# A nanobody interface on an RNA 2',3'-cyclic phosphodiesterase

The site considered here, on an RNA 2',3'-cyclic phosphodiesterase from Oscillospiraceae, mixes aromatic and aliphatic side chains with several arginines and a few acidic groups. A binder must cover the nonpolar surface while compensating any charged group it takes out of water. Nothing here is measured: structures and outcomes alike come from computational prediction.

Target sequence: MRLFVALQLPNPVRASLLAAICRMKELGRGNFTRPENLHVTLIFIGETENEEAARQALSLVQGEAFPLSISGLGTFGDLYWAGVEPSPALLNLQRQVAQSFQAAGFQLEHRPYRPHLTLCRQFRPYGVFQADRIAVHPPTCFIERISLMESLRQDGRLRYREVAGQHLT

Starting nanobody: QVQLVESGGGLVQAGGSLRLSCAASGISLSLLNVAWYRQDPGKQRALVARIYESGSINYDDSVKGRFTISRDNAKNTVHLQMNSLKPEDTAVYYCNADLKEFGAEYWGQGTQVTVSS

Predicted starting complex, target first:
């Protein structure tokens, strides 16, 4: 199974991000994230047979609930993402999740955490495109749960499924 | 548009050397994990070597001590120095670059390496 740990987003945030995606679709083509797949990754686990170890590692996380702020459109190559404020609460939660999964024996990437929300891959603008003209200002949401997610290909479409959840206090 | 282009493949005698290059356009390789994969006919691609954004390196056991992966940020390229080549090293070699936490992955078209006995 391909696994990752993520923050799922409430419908008002998804709707606001969908509006940004729809605006980008008017200005270019690409592989746009479906609203149901919008998320903020905490860790990427990848292909593993160790689902039970991942469930247990998730259950050991004792993070605090916190507000999540999303704004702005970032880019790298042909990749476009909504900016996520790297608040101390978010960074501390990500560190706790990473430490729990490392202690469970998962091999995690050795790079700085860059919180983001992918909106489009392989974006190809029809003409001149200026990312700062795309409004990305969803409502602030309160994060009180983290999810262990499975990445699936179903009929050629990317689908994310929650395998387990862990509440934050 | 993001592209990865491999070069440096060809025919070489056993015990010889080749240097593969992966050049990127439309994206900076310095921020990506970059790997070389090989593909034998009828098989899936297998990892040969990876250089992480951090500079850490991982090699498949069969190439340790013979192959060296390196990054040249000034030229936006990654190289695979292949020494002491064996007939078993014959394959199509692919450059792969990824930023998995952003859901990005890129592949080149491949370059043929043929090692004659």

Residues are numbered sequentially along each chain, not by an antibody scheme, and all substitutions are in the binder. At the start, CDR1 lies against the target's Phe76, CDR2 meets its Arg111 and Arg114, and CDR3 places Phe102 against its Leu79, Trp81 and His116. Each variant is built on the running best, initially this design, and compared with it.

## CDR1, CDR2 and the target's arginines

Leu31Glu/Phe102Tyr/Gly103Asp is predicted to be harmless, but brings no clear gain, so the starting design remains the running best. Glu31 forms a salt bridge with the target's Arg114, Asp103 forms one with its Arg2, and Tyr102 hydrogen-bonds to its His116. However, binder Glu101 loses its own bonds to Arg114 and His116, which may offset these additions.

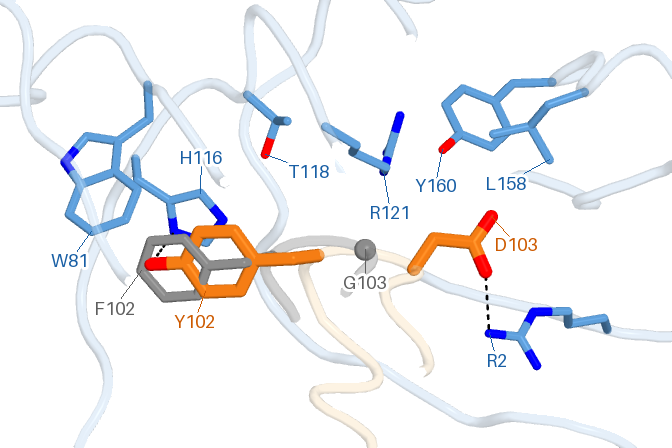
Phe102Tyr/Gly103Asp near target Arg2, Trp81, His116 and Arg121, with old side chains gray, new ones orange and target residues blue. Dashes in these pictures mark polar contacts in a single prediction; the text goes by what most predictions agree on, which may be fewer bonds.

With Leu31Glu/Glu53Phe/Phe102Tyr, predicted affinity increases, and this variant becomes the running best. Glu31 keeps leucine's contact with target Phe76, pairs with Arg114 and forms a backbone hydrogen bond with Arg111. Phe53 trades salt bridges for packing against Arg111, whose flat guanidinium suits an aromatic neighbour, while Tyr102 keeps most of phenylalanine's contacts. This variant differs from the previous one at both 53 and 103, so Phe53 cannot take sole credit.

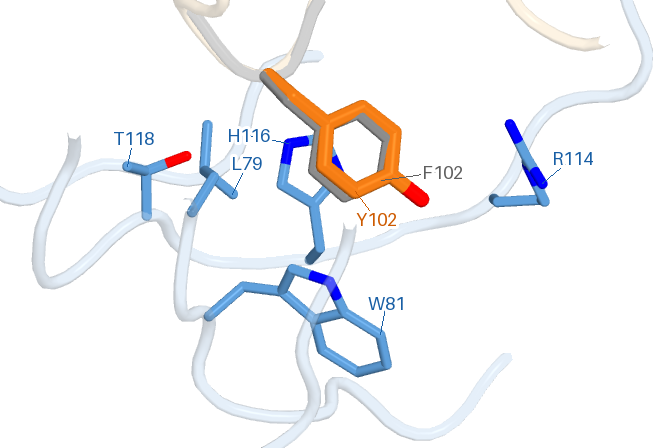
Phe102Tyr beside target Leu79, Trp81, Arg114, His116 and Thr118.

Glu31Gln/Tyr102Glu/Tyr106Gln is expected to be a much weaker binder. No reliable pose emerges, so only the old contacts can suggest why. The variant removes the charge paired with target Arg114, the ring against Leu79 and Trp81, and the tyrosine bonded to Asp78.

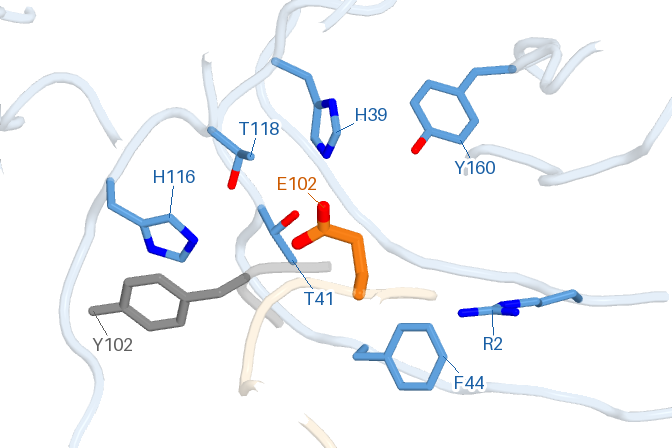
Tyr102Glu overlaid on the earlier pose, near target Arg2, Phe44, His116 and Thr118.

Predicted affinity also decreases sharply with Ile27Leu/Leu32Pro/Glu101Ala, which cannot be placed with confidence. Binder Ile27 and Leu32 both rested on target Phe76, and proline may distort their loop. Alanine also removes the acidic side chain at 101.

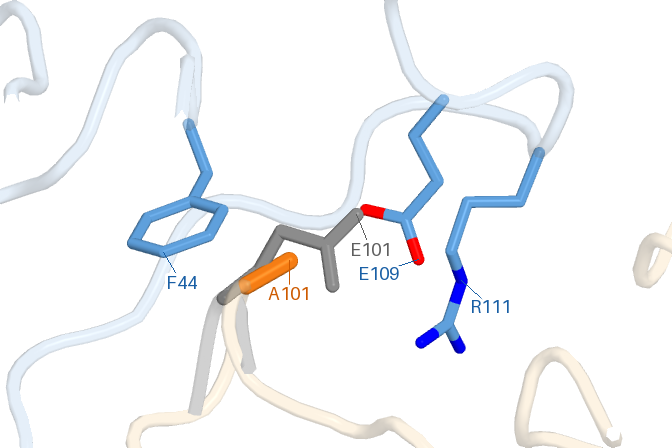
Glu101Ala with target Phe44, Glu109 and Arg111.

Glu31Lys/Phe53Leu/Glu101Gln is predicted to be very harmful, again leaving the pose uncertain. Lysine puts a positive charge where glutamate paired with target Arg114, a plausible source of repulsion. The loss of the ring against Arg111 and of the charge at 101 cannot be judged separately.

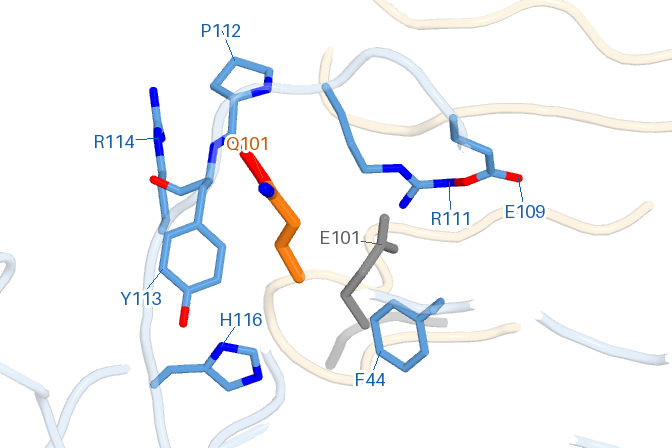
Glu101Gln with target Glu109, Arg111, Arg114 and His116.

## CDR3 and the surface around Trp81

Leu99Asn/Lys100Arg/Gly103Asp is expected to be a stronger binder and takes over as the running best. Asn99 retains contact with target Phe76 but leaves Arg111. Arg100 keeps lysine's contact with Phe44, packs against Glu109 and hydrogen-bonds to the backbone of Ile45. Asp103 adds salt bridges to target Arg2 and Arg121, which glycine could not offer. Since Asp103 also appears in the first variant without a net gain, its value may depend on its neighbours.

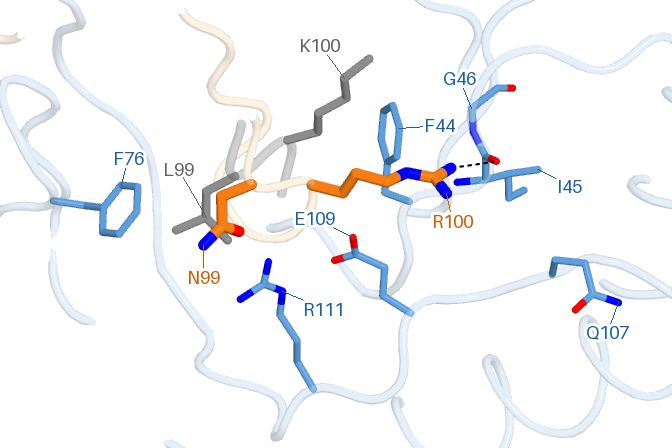
Lys100Arg/Leu99Asn near target Phe44, Ile45, Phe76 and Glu109.

Predicted affinity decreases with Phe53Tyr/Glu101Asp/Tyr102Phe. Tyr53 gains hydrogen bonds to the target backbone at His110 and Arg111, and Phe102 preserves the aromatic packing. The shorter Asp101, however, exchanges Arg114 for Arg111 and sits near the like-charged target Glu109, which may explain the loss.

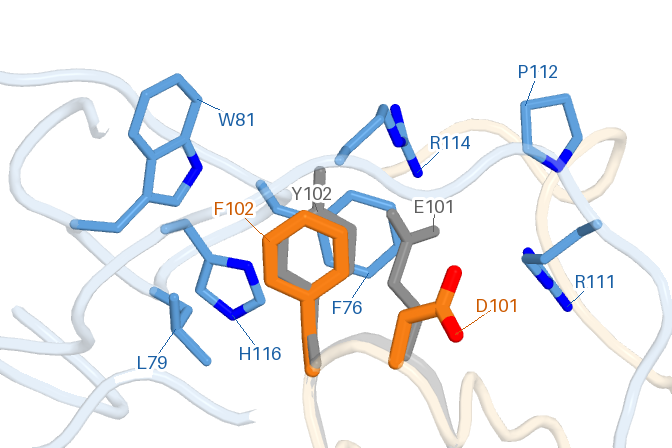
Tyr102Phe/Glu101Asp among target Leu79, Trp81, Arg111 and Arg114.

Glu31Thr/Asn33Pro/Tyr102Ile is expected to bind far more weakly, and its orientation is unresolved. It gives up the salt bridge to target Arg114 and Asn33's hydrogen bond to Glu109. Isoleucine is hydrophobic but lacks the broad face that tyrosine presented to Trp81 and His116.

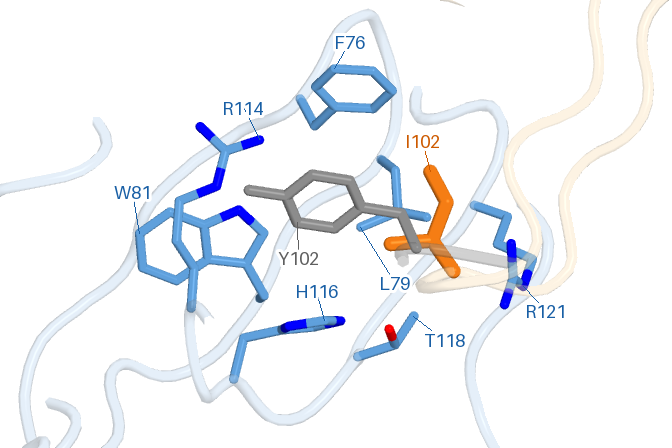
Tyr102Ile superposed on the earlier pose, with target Phe76, Leu79, Trp81 and His116.

A large decrease in predicted affinity follows Glu101Arg/Ala104Ser. Ser104, like alanine, only grazes target Phe76 and Arg121. Arg101 replaces a salt bridge to Arg114 with a positive charge beside both Arg111 and Arg114, making repulsion the likelier cause. Binder Glu31 also loses target Phe76, and Asn33 its bond to Glu109.

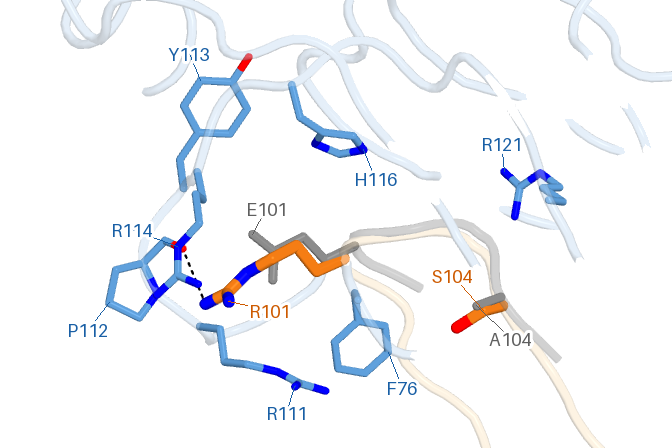
Glu101Arg/Ala104Ser near target Phe76, Arg111, Arg114 and Arg121.

Asn33Phe/Tyr102Asn is predicted to be strongly harmful. The binder shifts, and Asn102 meets target Arg2 and Phe44 instead of the patch around Trp81. Phe33 packs against target Glu109 and Arg111 but cannot supply asparagine's hydrogen bond. The movement suggests that the ring at 102 helps hold CDR3 in place.

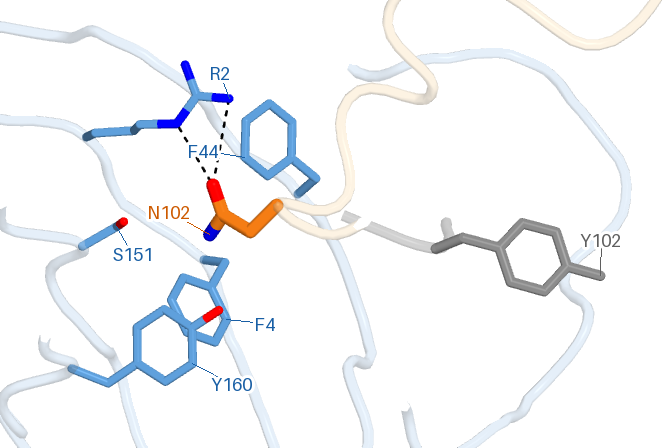
Tyr102Asn with the old binder laid onto the new pose, near target Arg2, Phe4, Phe44 and Tyr160.

Asn33Val/Tyr102Gly/Tyr106Phe is likewise expected to be a far weaker binder, with no dependable placement. Glycine removes the side chain at 102 altogether, while the other substitutions remove groups that hydrogen-bonded to target Glu109 and Asp78.

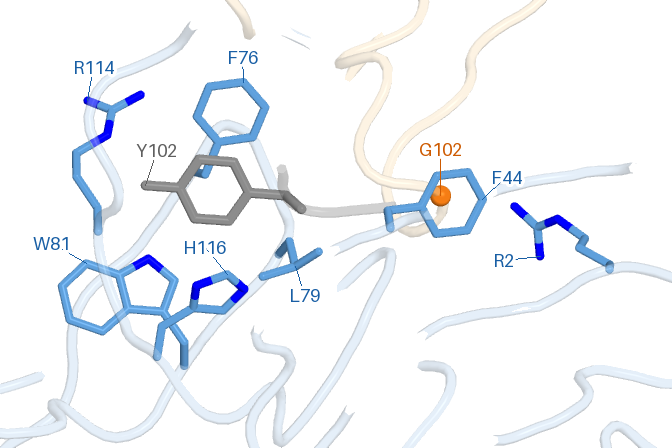
Tyr102Gly overlaid on the earlier pose, with target Phe76, Leu79, Trp81 and His116.

With Phe53Glu/Tyr102Phe/Asp103Leu, predicted affinity decreases greatly. Phe102 keeps the aromatic contacts, and Glu53 swaps packing on target Arg111 for a salt bridge. Leu103 touches Phe44 but cannot pair with Arg2 or Arg121, and binder Arg100 loses its bond to target Ile45. These lost polar interactions probably contribute.

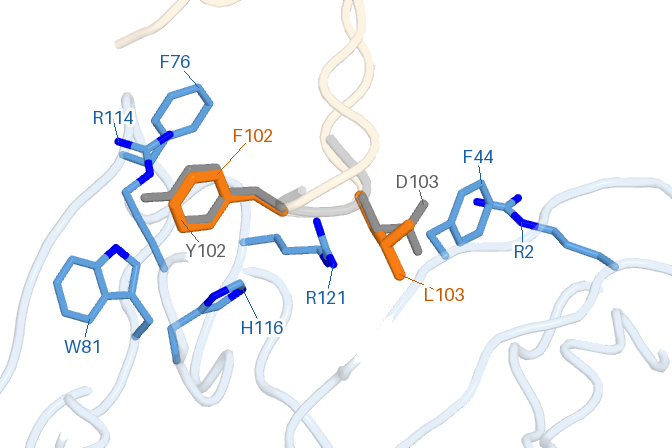
Tyr102Phe/Asp103Leu beside target Arg2, Phe44, Trp81 and Arg121.

## Contacts around Phe76 and Phe44

Glu101Gln/Ala104Ile is predicted to be helpful and is carried forward as the running best. Gln101 gives up the salt bridge to target Arg114 but lies along Arg111, Tyr113 and Arg114, hydrogen-bonding to the backbone of Pro112 and Arg114. Ile104 packs against Phe76 and Leu79, where alanine made little contact. Either may drive the gain, and glutamine at 101 is evidently tolerated here, despite its presence in an earlier unfavorable combination.

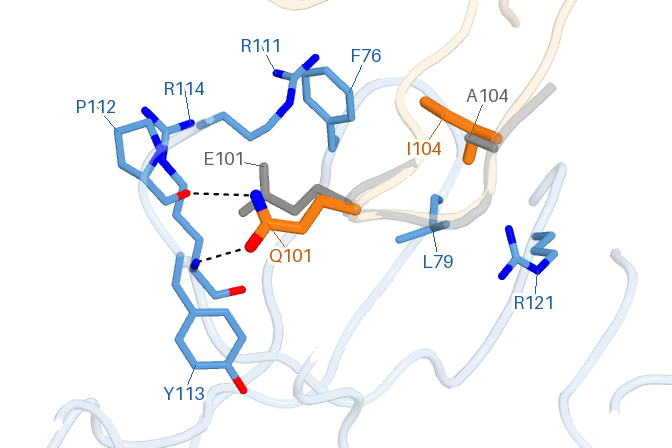
Glu101Gln/Ala104Ile with target Phe76, Leu79, Pro112, Tyr113 and Arg114.

Leu32Phe/Phe53Val/Arg100Leu is expected to be a weaker binder. Phe32 and Val53 still touch target Phe76 and Arg111, respectively, but Leu100 cannot hydrogen-bond to Ile45. Binder Ile27 also loses target Phe76 and Gly77, perhaps displaced by the bulkier residue at 32.

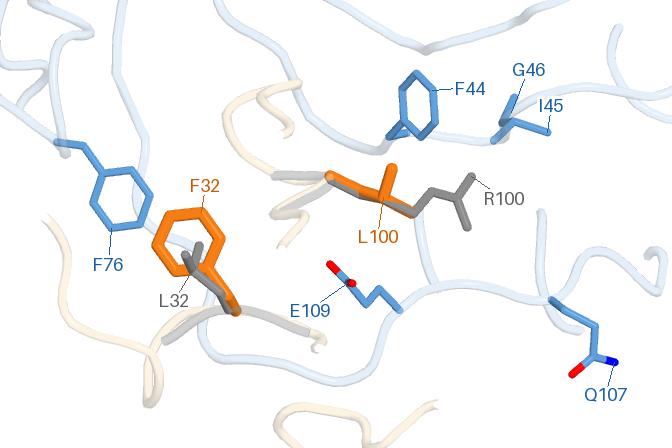
Arg100Leu/Leu32Phe near target Phe44, Ile45, Phe76 and Glu109.

Predicted affinity decreases steeply for Ile27Leu/Asn99Asp/Tyr102Asn, which has no trustworthy pose. All the replaced residues touched target Phe76. The variant removes the ring at 102 and adds a charge beside nonpolar surface at 99, either of which could be costly.

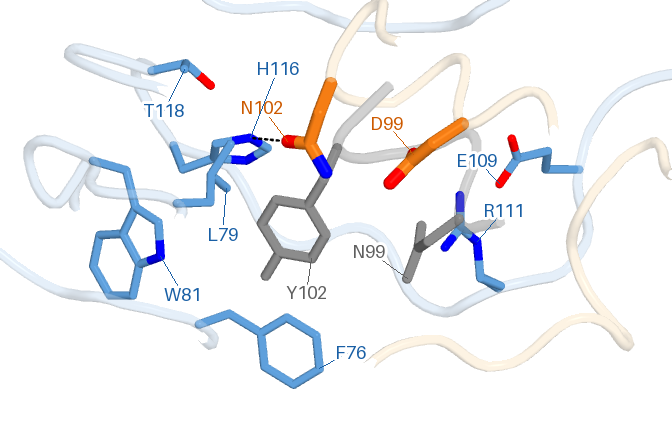
Tyr102Asn/Asn99Asp with target Phe76, Leu79, Trp81 and Glu109.

Leu32Ile/Arg100Ala/Asp103Tyr is predicted to be harmful. Ile32 no longer holds target Phe76, and Ala100 touches Phe44 but loses Ile45 and Glu109. Tyr103 packs against target Arg2, Phe44 and Arg121 and hydrogen-bonds to Arg2, apparently without making up for these losses and the missing salt bridges.

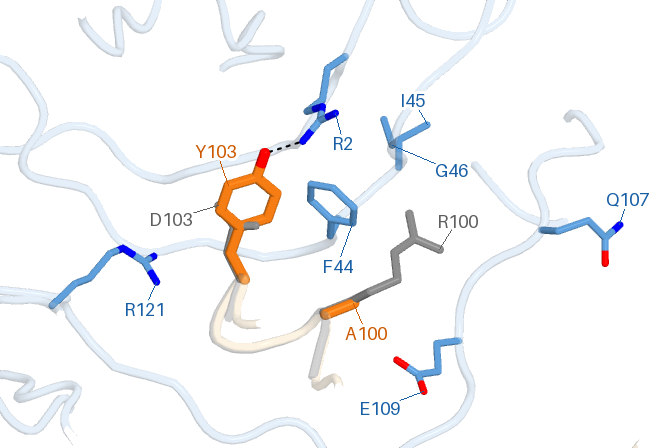
Asp103Tyr/Arg100Ala among target Arg2, Phe44, Ile45, Glu109 and Arg121.

## The interface as a whole

The best design overall carries Leu31Glu/Glu53Phe/Leu99Asn/Lys100Arg/Glu101Gln/Phe102Tyr/Gly103Asp/Ala104Ile. It is expected to be a much stronger binder than the starting nanobody, although its modelled interface is only moderately confident.

Final sequence: QVQLVESGGGLVQAGGSLRLSCAASGISLSELNVAWYRQDPGKQRALVARIYFSGSINYDDSVKGRFTISRDNAKNTVHLQMNSLKPEDTAVYYCNADNRQYDIEYWGQGTQVTVSS

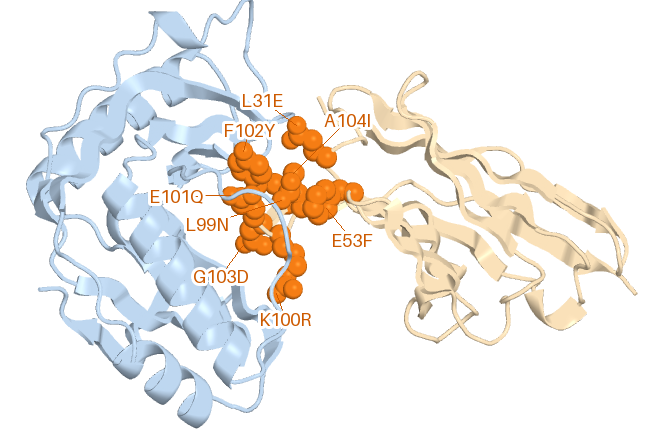
The final complex, with the target pale blue, the binder pale orange and substituted side chains as orange spheres.

Because substitutions came in groups, the preferences at each position remain inferences. The predictions favor an aromatic ring at binder position 102, against target Leu79, Trp81 and His116; every variant lacking one fares far worse. Around target Phe76, they favor nonpolar packing from Ile27, Leu32 and Ile104.

The predictions also favor acids at binder positions 31 and 103, facing target Arg114 and the Arg2 and Arg121 pair. Not every arginine needs an acid, since target Arg111 accepts packing from Phe53 and the neutral Gln101. Arginine at binder position 100 reaches the backbone of target Ile45, while Asn33 and Tyr106 supply hydrogen bonds to its Glu109 and Asp78. The predictions disfavor positive charge at 31 or 101, proline in CDR1, and replacing the polar groups at 100 and 103 with nonpolar bulk.